A helix rich in alanine gives an antibody little to hold. Its methyl groups form a low, greasy surface, and the charged side chains around it need partners if they are to be shielded from water. That is the problem posed by this site on a heavy-metal-associated domain-containing protein from Pseudomonadota. No binding measurements enter this account; every structure and outcome is computed.

The target: MRRRQMQLRLKIDGMHCGGCSRSVQNVLSKVANVDSANVDLATGQAIVTAADTVDAAALIAAVEDAGYDASVLPSQ

The starting antibody Fv: VH: EVQLQQSGPELVKPGASVKVSCKASGYDFTSGGMYWVKQNHGESLEWIAYIVPREDLSFYNQKFQGKATVTLDKSSSTAFMHLNSLTSEDSAVYYCARKEHYSTFWGQGTLVTVSA VL: QAVVTQESALTTSPGETVTLTCRSSTGAVTTSDLVNWVQEKPDHLFSGLIGVTSKRGPGVPARFSGSLTGDKAVLTITGAQTEDEAIYFCALYYRGHRVFGGGTKLTVL

Computed backbone of the complex, before any changes:
């Protein structure tokens, strides 16, 4: 399977505990074309490793449905 | 008070297009995403699309790629869904719904009837 | 592809406790499935009840509760009332999609 990967960074507001960050990490990892998600509670950020076909709106939708706010951060 | 007011029923012929509107009031239109949902004649529900007004991003159910296009007008706090190339299988009630806290608010539905 | 299965119909009486279930063909339902419960009353009047498995929406009566039991999600109505007669849909995420169950018609006699 020929698959290009990319990373997206998300700003996530409203997480205040380790259970919160794990919940967001789990829900992001279930989005189509996502390979892994790593959520850092201290920074309120997630790094999503995914196929380059991943839909940023789907990532935002997942975080919002989990009860938090999300936005896409620019690449570094 | 949060309200989602949808446009009225549509009776159209096969091959035509329809545009359903969903006017939001009582909240900041850009503070959360919005769903579009189809209720089929057997009362089953299918999500169509999600739109993120703050980011101007949309995400479609693959089944509706090419059939549905969602857009928004921030100045009027209104979302739109355009359905093209209508067939009898598109006859349904269509809803907009907004994520709010841990639940959803729904519009009243728009009946679309495709009849020869 | 996920199939979400609910009872097609249930009957209860005012004051009784009734449970509605929601199962996934892909495995046990977990908190990461973000289970939502939605109520449909005549005519096509939809109201969100529960999100994130167990959190009640604004103004939702306390008699409605959501939980996970075994491998399924459950909506419990403790002390059912005649106005609770409705169709109840669950929805969960599968690969970033919302997948709805077929709905349970609850009759309160």
């Amino acid at each position: 399977m020929r698959r290009r990967q990319m990373q997206l960074r998300l700003k996530i507001d409203g997480m205040h505990c380790g259970g919160c960050s794990r919940s967001v990490q789990n829900v992001l990892s279930k989005v189509a074309n996502v390979d892994s998600a790593n959520v850092d509670l201290a920074t309120g950020q997630a790094i999503v490793t995914a196929a380059d076909t991943v839909d940023a709106a789907a990532l935002i939708a997942a975080v919002e449905d989990a009860g938090y706010d999300a936005s896409v951060l620019p690449s570094q | 008070e949060v309200q989602l007011q949808q446009s009225g029923p549509e009776l159209v012929k096969p091959g035509a297009s329809v545009k359903v509107s969903c006017k939001a009031s009582g909240y900041d239109f850009t503070s959360g995403g919005m769903y579009w949902v189809k209720q089929n004649h057997g009362e089953s529900l299918e999500w169509i699309a999600y739109i993120v007004p703050r980011e101007d991003l949309s995400f479609y159910n693959q089944k509706f790629q090419g059939k549905a296009t969602v857009t928004l007008d921030k100045s009027s706090s209104t979302a739109f869904m355009h359905l093209n190339s209508l067939t009898s299988e598109d006859s349904a009630v269509y809803y907009c719904a907004r994520k709010e806290h841990y639940s959803t608010f729904w519009g009243q539905g728009t009946l679309v009837t495709v009849s020869a | 592809q996920a199939v979400v299965t609910q009872e097609s119909a249930l009957t209860t009486s005012p004051g009784e406790t009734v449970t509605l279930t929601c199962r996934s063909s892909t495995g046990a339902v977990t908190t990461s499935d973000l289970v939502n419960w939605v109520q449909e009353k005549p005519d096509h009047l939809f109201s969100g009840l529960i999100g994130v498995t167990s959190k009640r929406g604004p103004g939702v009566p306390a008699r409605f509760s959501g939980s996970l039991t075994g491998d399924k999600a459950v909506l419990t109505i403790t002390g059912a009332q005649t106005e609770d007669e409705a169709i109840y849909f669950c929805a969960l995420y599968y690969r970033g999609h919302r997948v709805f169950g077929g709905g349970t018609k609850l009759t309160v006699l």

Numbering is sequential along each chain. Antibody residues are marked heavy or light, and each round is compared with the baseline, the best design so far.

Heavy Tyr50Glu + Tyr102Leu comes first, with a large predicted loss in affinity. In CDR-H2, heavy Tyr50 lies against target Ala61 and hydrogen-bonds to target Glu64, while heavy Tyr102 in CDR-H3 covers target Gly67. The variant has no reliable pose. Placing an acid beside an acid is a plausible cause, though both rings go at once.

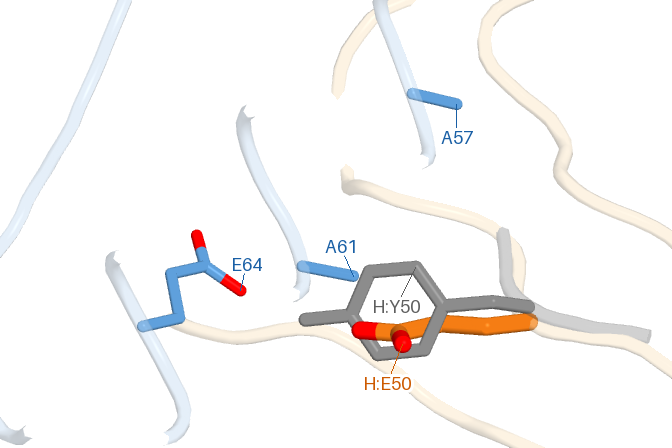
Heavy Tyr50Glu overlaid on the earlier pose near target Ala61 and Glu64, with the old side chain gray, the new one orange and target residues blue. Here and below, any dashes link polar atoms that lie close in one sampled model; the description keeps to bonds found in a majority of the models.

Let's talk about light Tyr93Met + Gly96Trp, which leaves predicted binding about the same. In CDR-L3, methionine takes over the tyrosine's contact with target Ala62. Tryptophan reaches target Ala32, where glycine only grazed target Lys30 and Val31, but the added bulk brings no net benefit. The baseline stands.

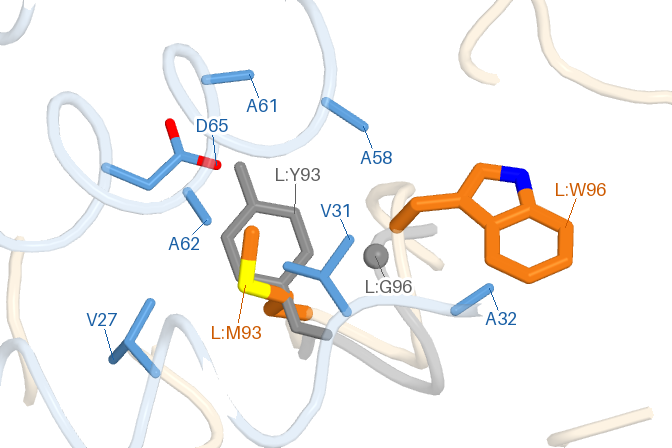
Light Tyr93Met + Gly96Trp near target Ala32 and Ala62.

Light Leu34Arg + Tyr93Arg + Arg95Val + Gly96Val probably leaves the antibody binding far less tightly. Light Leu34, in CDR-L1, normally nestles against target Val27, Asp65 and Ala66, and light Arg95 touches target Ala32. A long, charged arginine may fit the leucine's spot badly, but four edits and no dependable pose leave the cause open.

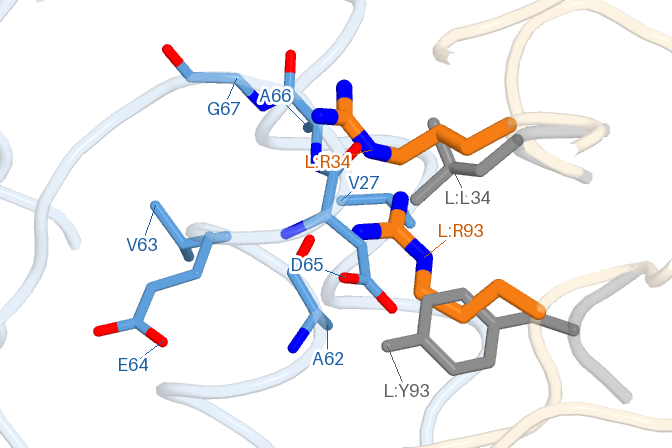
Light Tyr93Arg and Leu34Arg overlaid on the earlier pose near target Val27, Ala62 and Asp65.

The heavy Gly33Ala + Tyr50Met variant shows much poorer predicted binding. Heavy Gly33, in CDR-H1, hydrogen-bonds to target Glu64 through its backbone, and a methyl group could crowd that approach. Methionine also lacks the tyrosine hydroxyl, so both bonds to this glutamate are at risk. No convincing pose emerges.

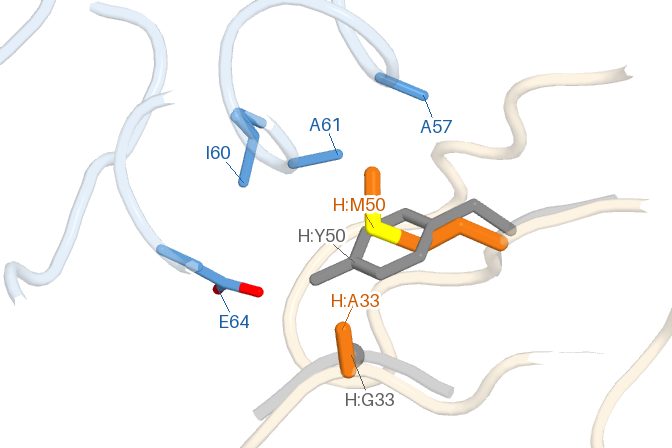
Heavy Gly33Ala + Tyr50Met overlaid on the earlier pose near target Ala61 and Glu64.

If light Leu34Lys + Arg95Gln is introduced, the predicted verdict is severe impairment. The pose is again unresolved. Target Asp65 might seem to invite a lysine, but the neighbouring target Val27 and Ala66 are nonpolar. Replacing the arginine beside target Ala32 could also contribute.

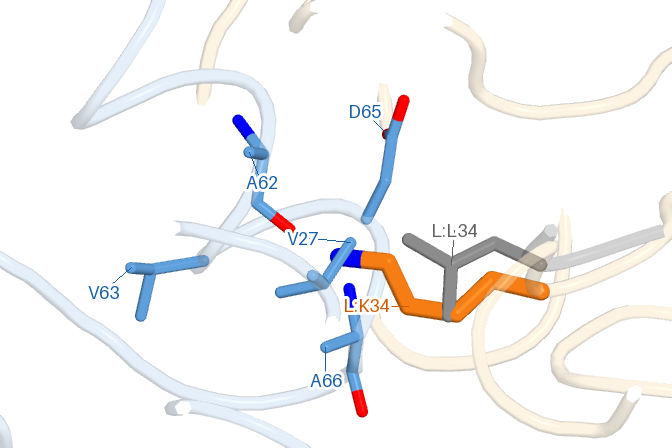
Light Leu34Lys overlaid on the earlier pose near target Val27, Asp65 and Ala66.

One would expect heavy Ser58Leu + Tyr102Phe to bind about as tightly as the baseline, which stays in place. Leucine in CDR-H2 merely brushes target Asp55 and Ala57, as serine does. Phenylalanine still covers target Gly67, suggesting that the hydroxyl is dispensable there.

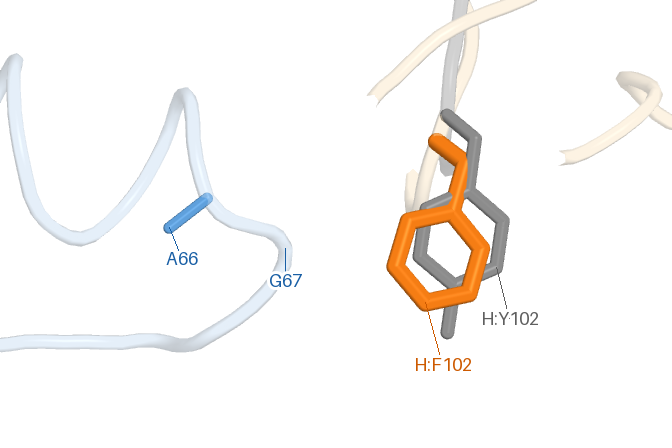
Heavy Tyr102Phe beside target Ala66 and Gly67.

Heavy Glu55Gln + His101Lys brings a large predicted gain in affinity. The CDR-H2 glutamate hardly meets the target, whereas glutamine settles against target Ser71 and Val72 and hydrogen-bonds to the latter's backbone. An amide can donate a hydrogen bond, which a carboxylate cannot. Neither residue at heavy 101 makes steady contact, though both edits make the antibody more positive, which may suit this acidic site. The pair joins the baseline.

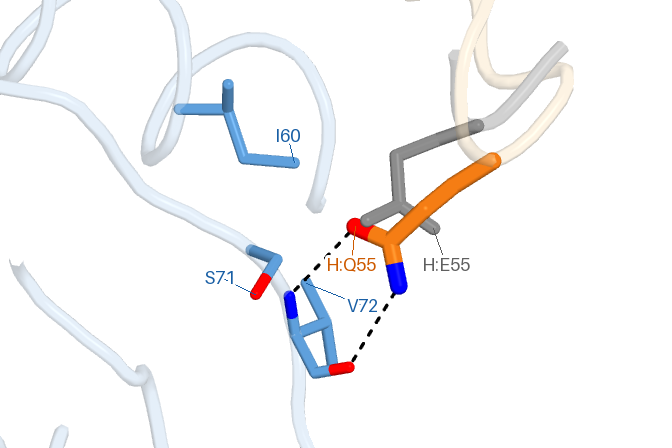
Heavy Glu55Gln beside target Ile60, Ser71 and Val72.

Now consider heavy Gly33Pro + Leu57Phe with light Leu34Met + Gly96Ser, a set predicted to hurt binding badly. Proline has no backbone NH to offer target Glu64. Phenylalanine enlarges the CDR-H2 side chain against target Ala57, and methionine lengthens the one against target Val27. With no trustworthy pose, these explanations cannot be separated.

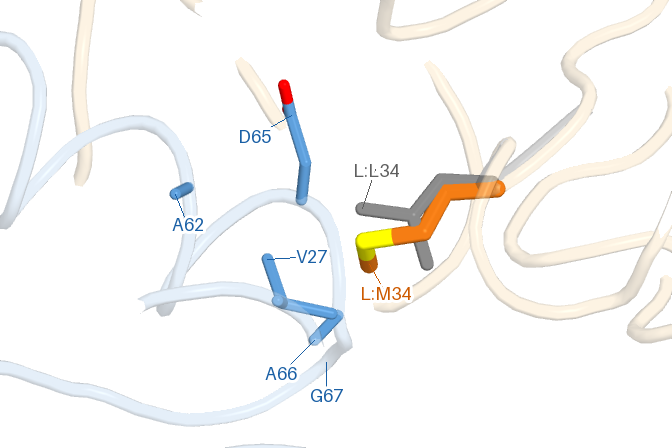
Light Leu34Met overlaid on the earlier pose near target Val27, Asp65 and Ala66.

In all likelihood, heavy Ser31Arg + Tyr50His leaves the antibody binding less tightly. Yet arginine in CDR-H1 turns a glancing contact with target Asp69 into a salt bridge, and histidine keeps the tyrosine's contacts with target Ala61 and Glu64. The contacts do not explain this loss.

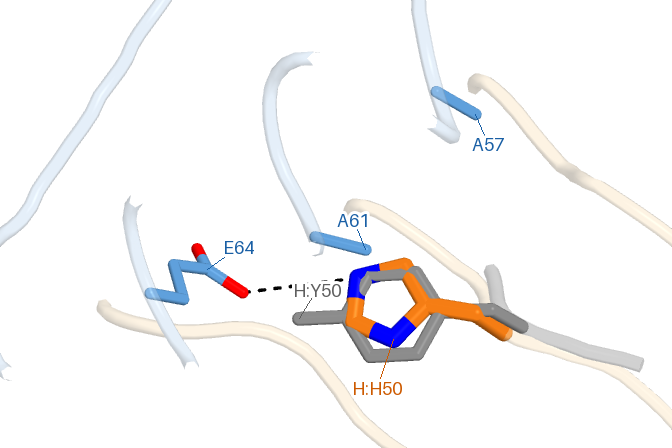
Heavy Tyr50His beside target Ala61 and Glu64.

The variant with heavy Gln55Tyr + light Tyr93Arg shows poorer binding in the model. The new tyrosine keeps the backbone bond to target Val72 and trades target Ser71 for Ile60. Arginine forms a salt bridge with target Asp65 but gives up contact with target Val27 and Val31, while light Ser32 slips off target Lys30. The lost packing may outweigh the new charge pair.

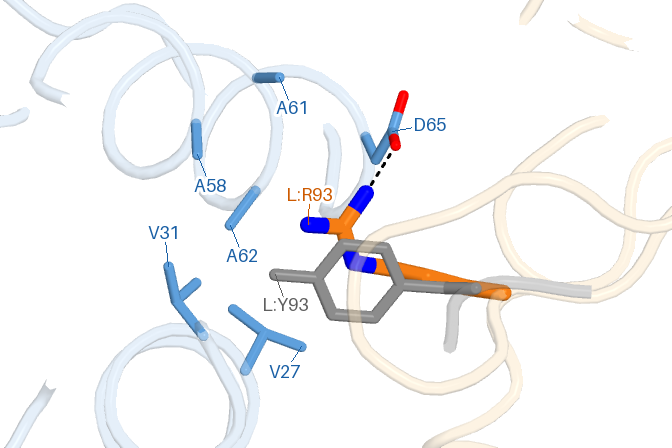
Light Tyr93Arg near target Val27, Val31, Ala62 and Asp65.

With heavy Phe59Val + light Val52Ala, the forecast is improvement. Valine in CDR-H2 keeps the phenylalanine's contacts with target Asp55, Ala57 and Ala58, while alanine in CDR-L2 loosens the contact with target Ala66. Light Tyr93 and Arg95 gain hydrogen bonds to the backbones of target Ala62 and Ala32, respectively. Smaller side chains may let the surfaces seat better. Both edits carry forward.

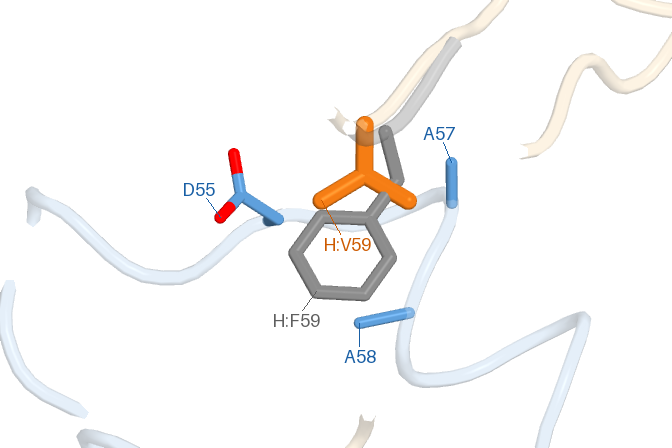
Heavy Phe59Val beside target Asp55, Ala57 and Ala58.

One would expect heavy Gly32Ala + Leu57Ser with light Leu34Pro + Tyr93Arg to bind more tightly than that baseline. Where leucine only leaned on target Ala57, serine also hydrogen-bonds to the backbones of target Ala56 and Ala57. Compact proline keeps light Leu34's partners, and arginine replaces the tyrosine's hydrogen bonds with a salt bridge to target Asp65. Heavy Ala32 makes no steady contact.

Elsewhere, light Asp33 pairs with target Lys30 and light Ser32 bonds to target Asn26, while heavy Tyr35 and Lys99 let go of target Asp65. All four edits are kept. The arginine also appears in two weaker variants, so its value may depend on its company.

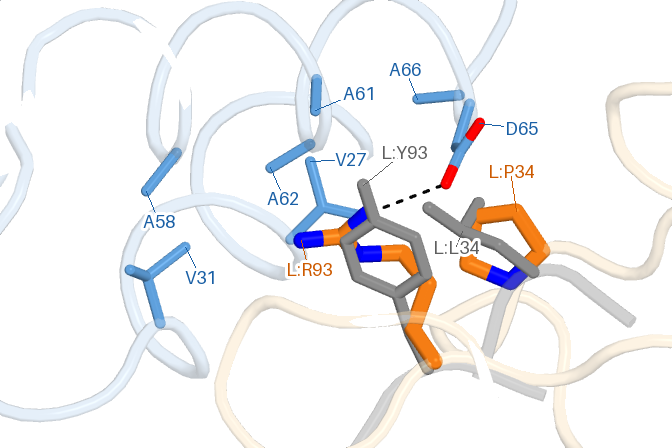
Light Tyr93Arg and Leu34Pro near target Val27, Ala62, Asp65 and Ala66.

For heavy Val52Met + Gln55Trp + Val59Leu + Tyr102His, the prediction is a large loss in affinity. Methionine still touches target Ala57 and Ile60, and leucine keeps the valine's partners. Tryptophan, however, drops the bond to target Val72, histidine leaves target Gly67, and heavy Ser57 loses its hold. Extra bulk may be lifting CDR-H2 away, and renewed bonds to target Asp65 do not compensate.

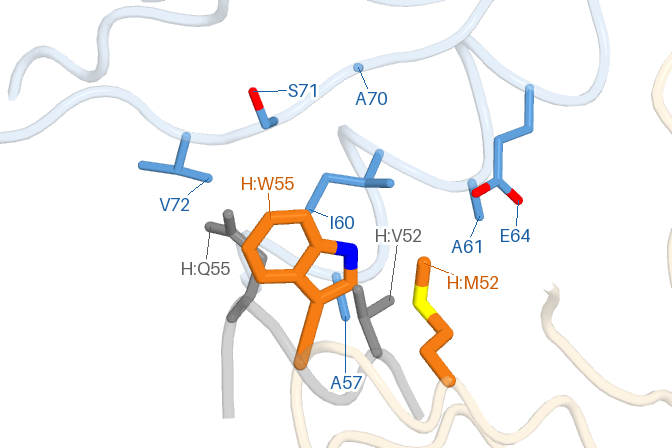
Heavy Gln55Trp and Val52Met near target Ala57, Ile60, Ser71 and Val72.

Let's turn to heavy Ser57Ala + Lys99Ser, which is predicted to hurt binding. Without a hydroxyl, alanine loses the bonds to target Ala56 and Ala57. In CDR-H3, serine scarcely reaches target Glu64, against which the lysine rested. Either loss could matter.

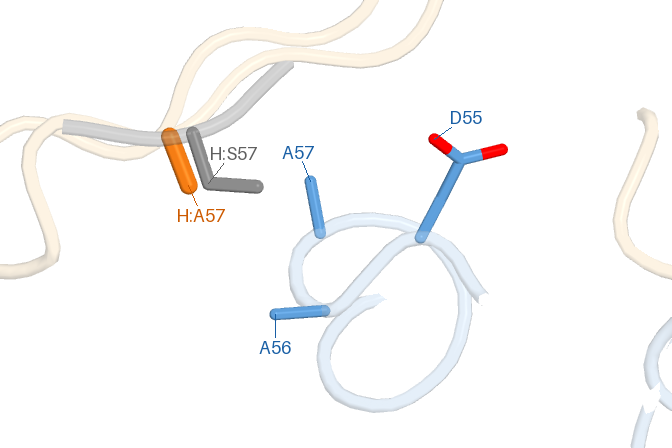
Heavy Ser57Ala beside target Ala56 and Ala57.

Heavy Val59Ser + light Asp33Tyr probably makes binding far weaker. Serine offers less nonpolar surface to target Ala57 and Ala58, and tyrosine cannot replace the CDR-L1 salt bridge to target Lys30. These are inferences from the baseline, since the variant has no well-defined pose.

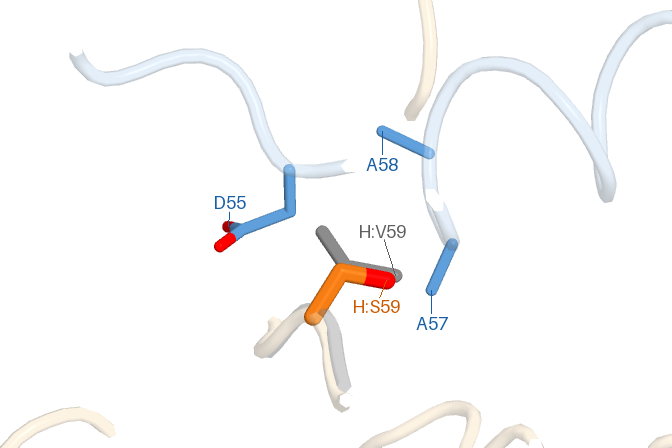
Heavy Val59Ser overlaid on the earlier pose near target Ala57 and Ala58.

The variant with heavy Gln55Phe + light Ala52Ile shows much poorer computed binding. Phenylalanine contacts target Ala57, Ile60 and Val72 but cannot make the glutamine's hydrogen bond. Isoleucine reaches target Gly67 and Tyr68, the pose shifts, and heavy Ser57 comes loose. A new salt bridge from heavy Lys99 to target Asp69 is apparently too little in return.

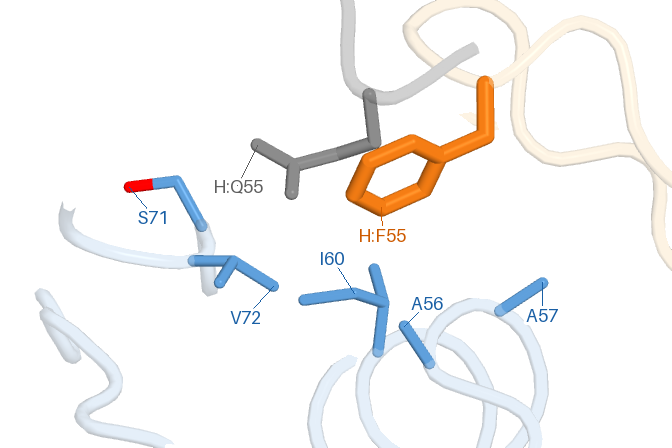
Heavy Gln55Phe near target Ala57, Ile60 and Val72.

If heavy Ser57Arg + light Asp33Leu goes in, the expected verdict is severe impairment. Arginine is probably too long to copy the serine's close approach to the target backbone, and leucine leaves target Lys30 without its acidic partner. No credible pose is found.

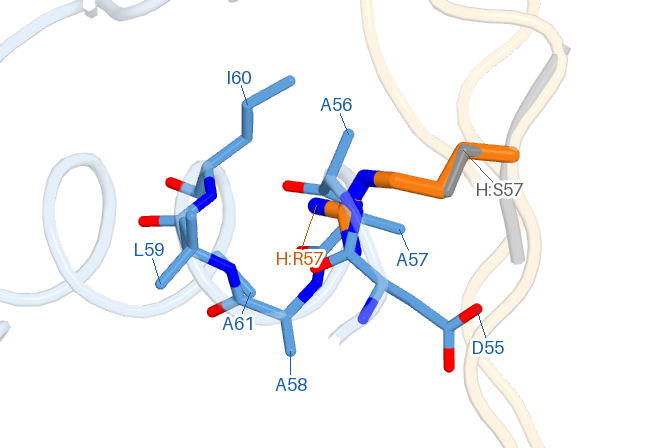
Heavy Ser57Arg overlaid on the earlier pose near target Asp55, Ala56 and Ala57.

The best design is therefore the one from round twelve, with heavy Gly32Ala + Glu55Gln + Leu57Ser + Phe59Val + His101Lys and light Leu34Pro + Val52Ala + Tyr93Arg. Its interface is modelled with confidence, and its predicted binding is far better than the starting antibody's.

Its sequence: VH: EVQLQQSGPELVKPGASVKVSCKASGYDFTSAGMYWVKQNHGESLEWIAYIVPRQDSSVYNQKFQGKATVTLDKSSSTAFMHLNSLTSEDSAVYYCARKEKYSTFWGQGTLVTVSA VL: QAVVTQESALTTSPGETVTLTCRSSTGAVTTSDPVNWVQEKPDHLFSGLIGATSKRGPGVPARFSGSLTGDKAVLTITGAQTEDEAIYFCALRYRGHRVFGGGTKLTVL

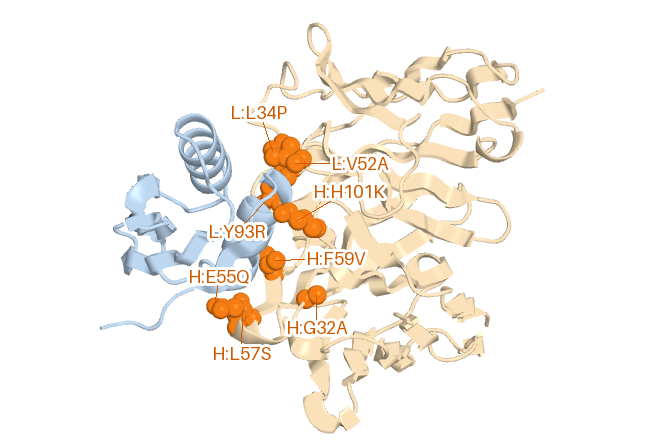
The final complex, with the target pale blue, the antibody pale orange and side chains that differ from the start as orange spheres.

What does this target want? Because the edits came in groups, individual preferences remain inferences. The predictions favor compact nonpolar side chains on the helical surface: valines at heavy 52 and 59, proline at light 34 and a small alanine at light 52. They favor polar groups that reach exposed backbone, with heavy Gln55 meeting target Val72 and heavy Ser57 meeting target Ala56 and Ala57.

Around the target's charges, they favor heavy Tyr50 and Lys99 at Glu64, light Asp33 at Lys30, and light Arg98 at Asp65, joined by light Arg93 in the right company. Tyrosine or phenylalanine at heavy 102 suits target Gly67. They disfavor sets that replace heavy Gly33, heavy Tyr50 or light Asp33, put long side chains at light 34, or place bulky ones at heavy 55 or 57. An extra salt bridge is no guarantee of better predicted binding, especially when existing packing or backbone hydrogen bonds are lost along the way.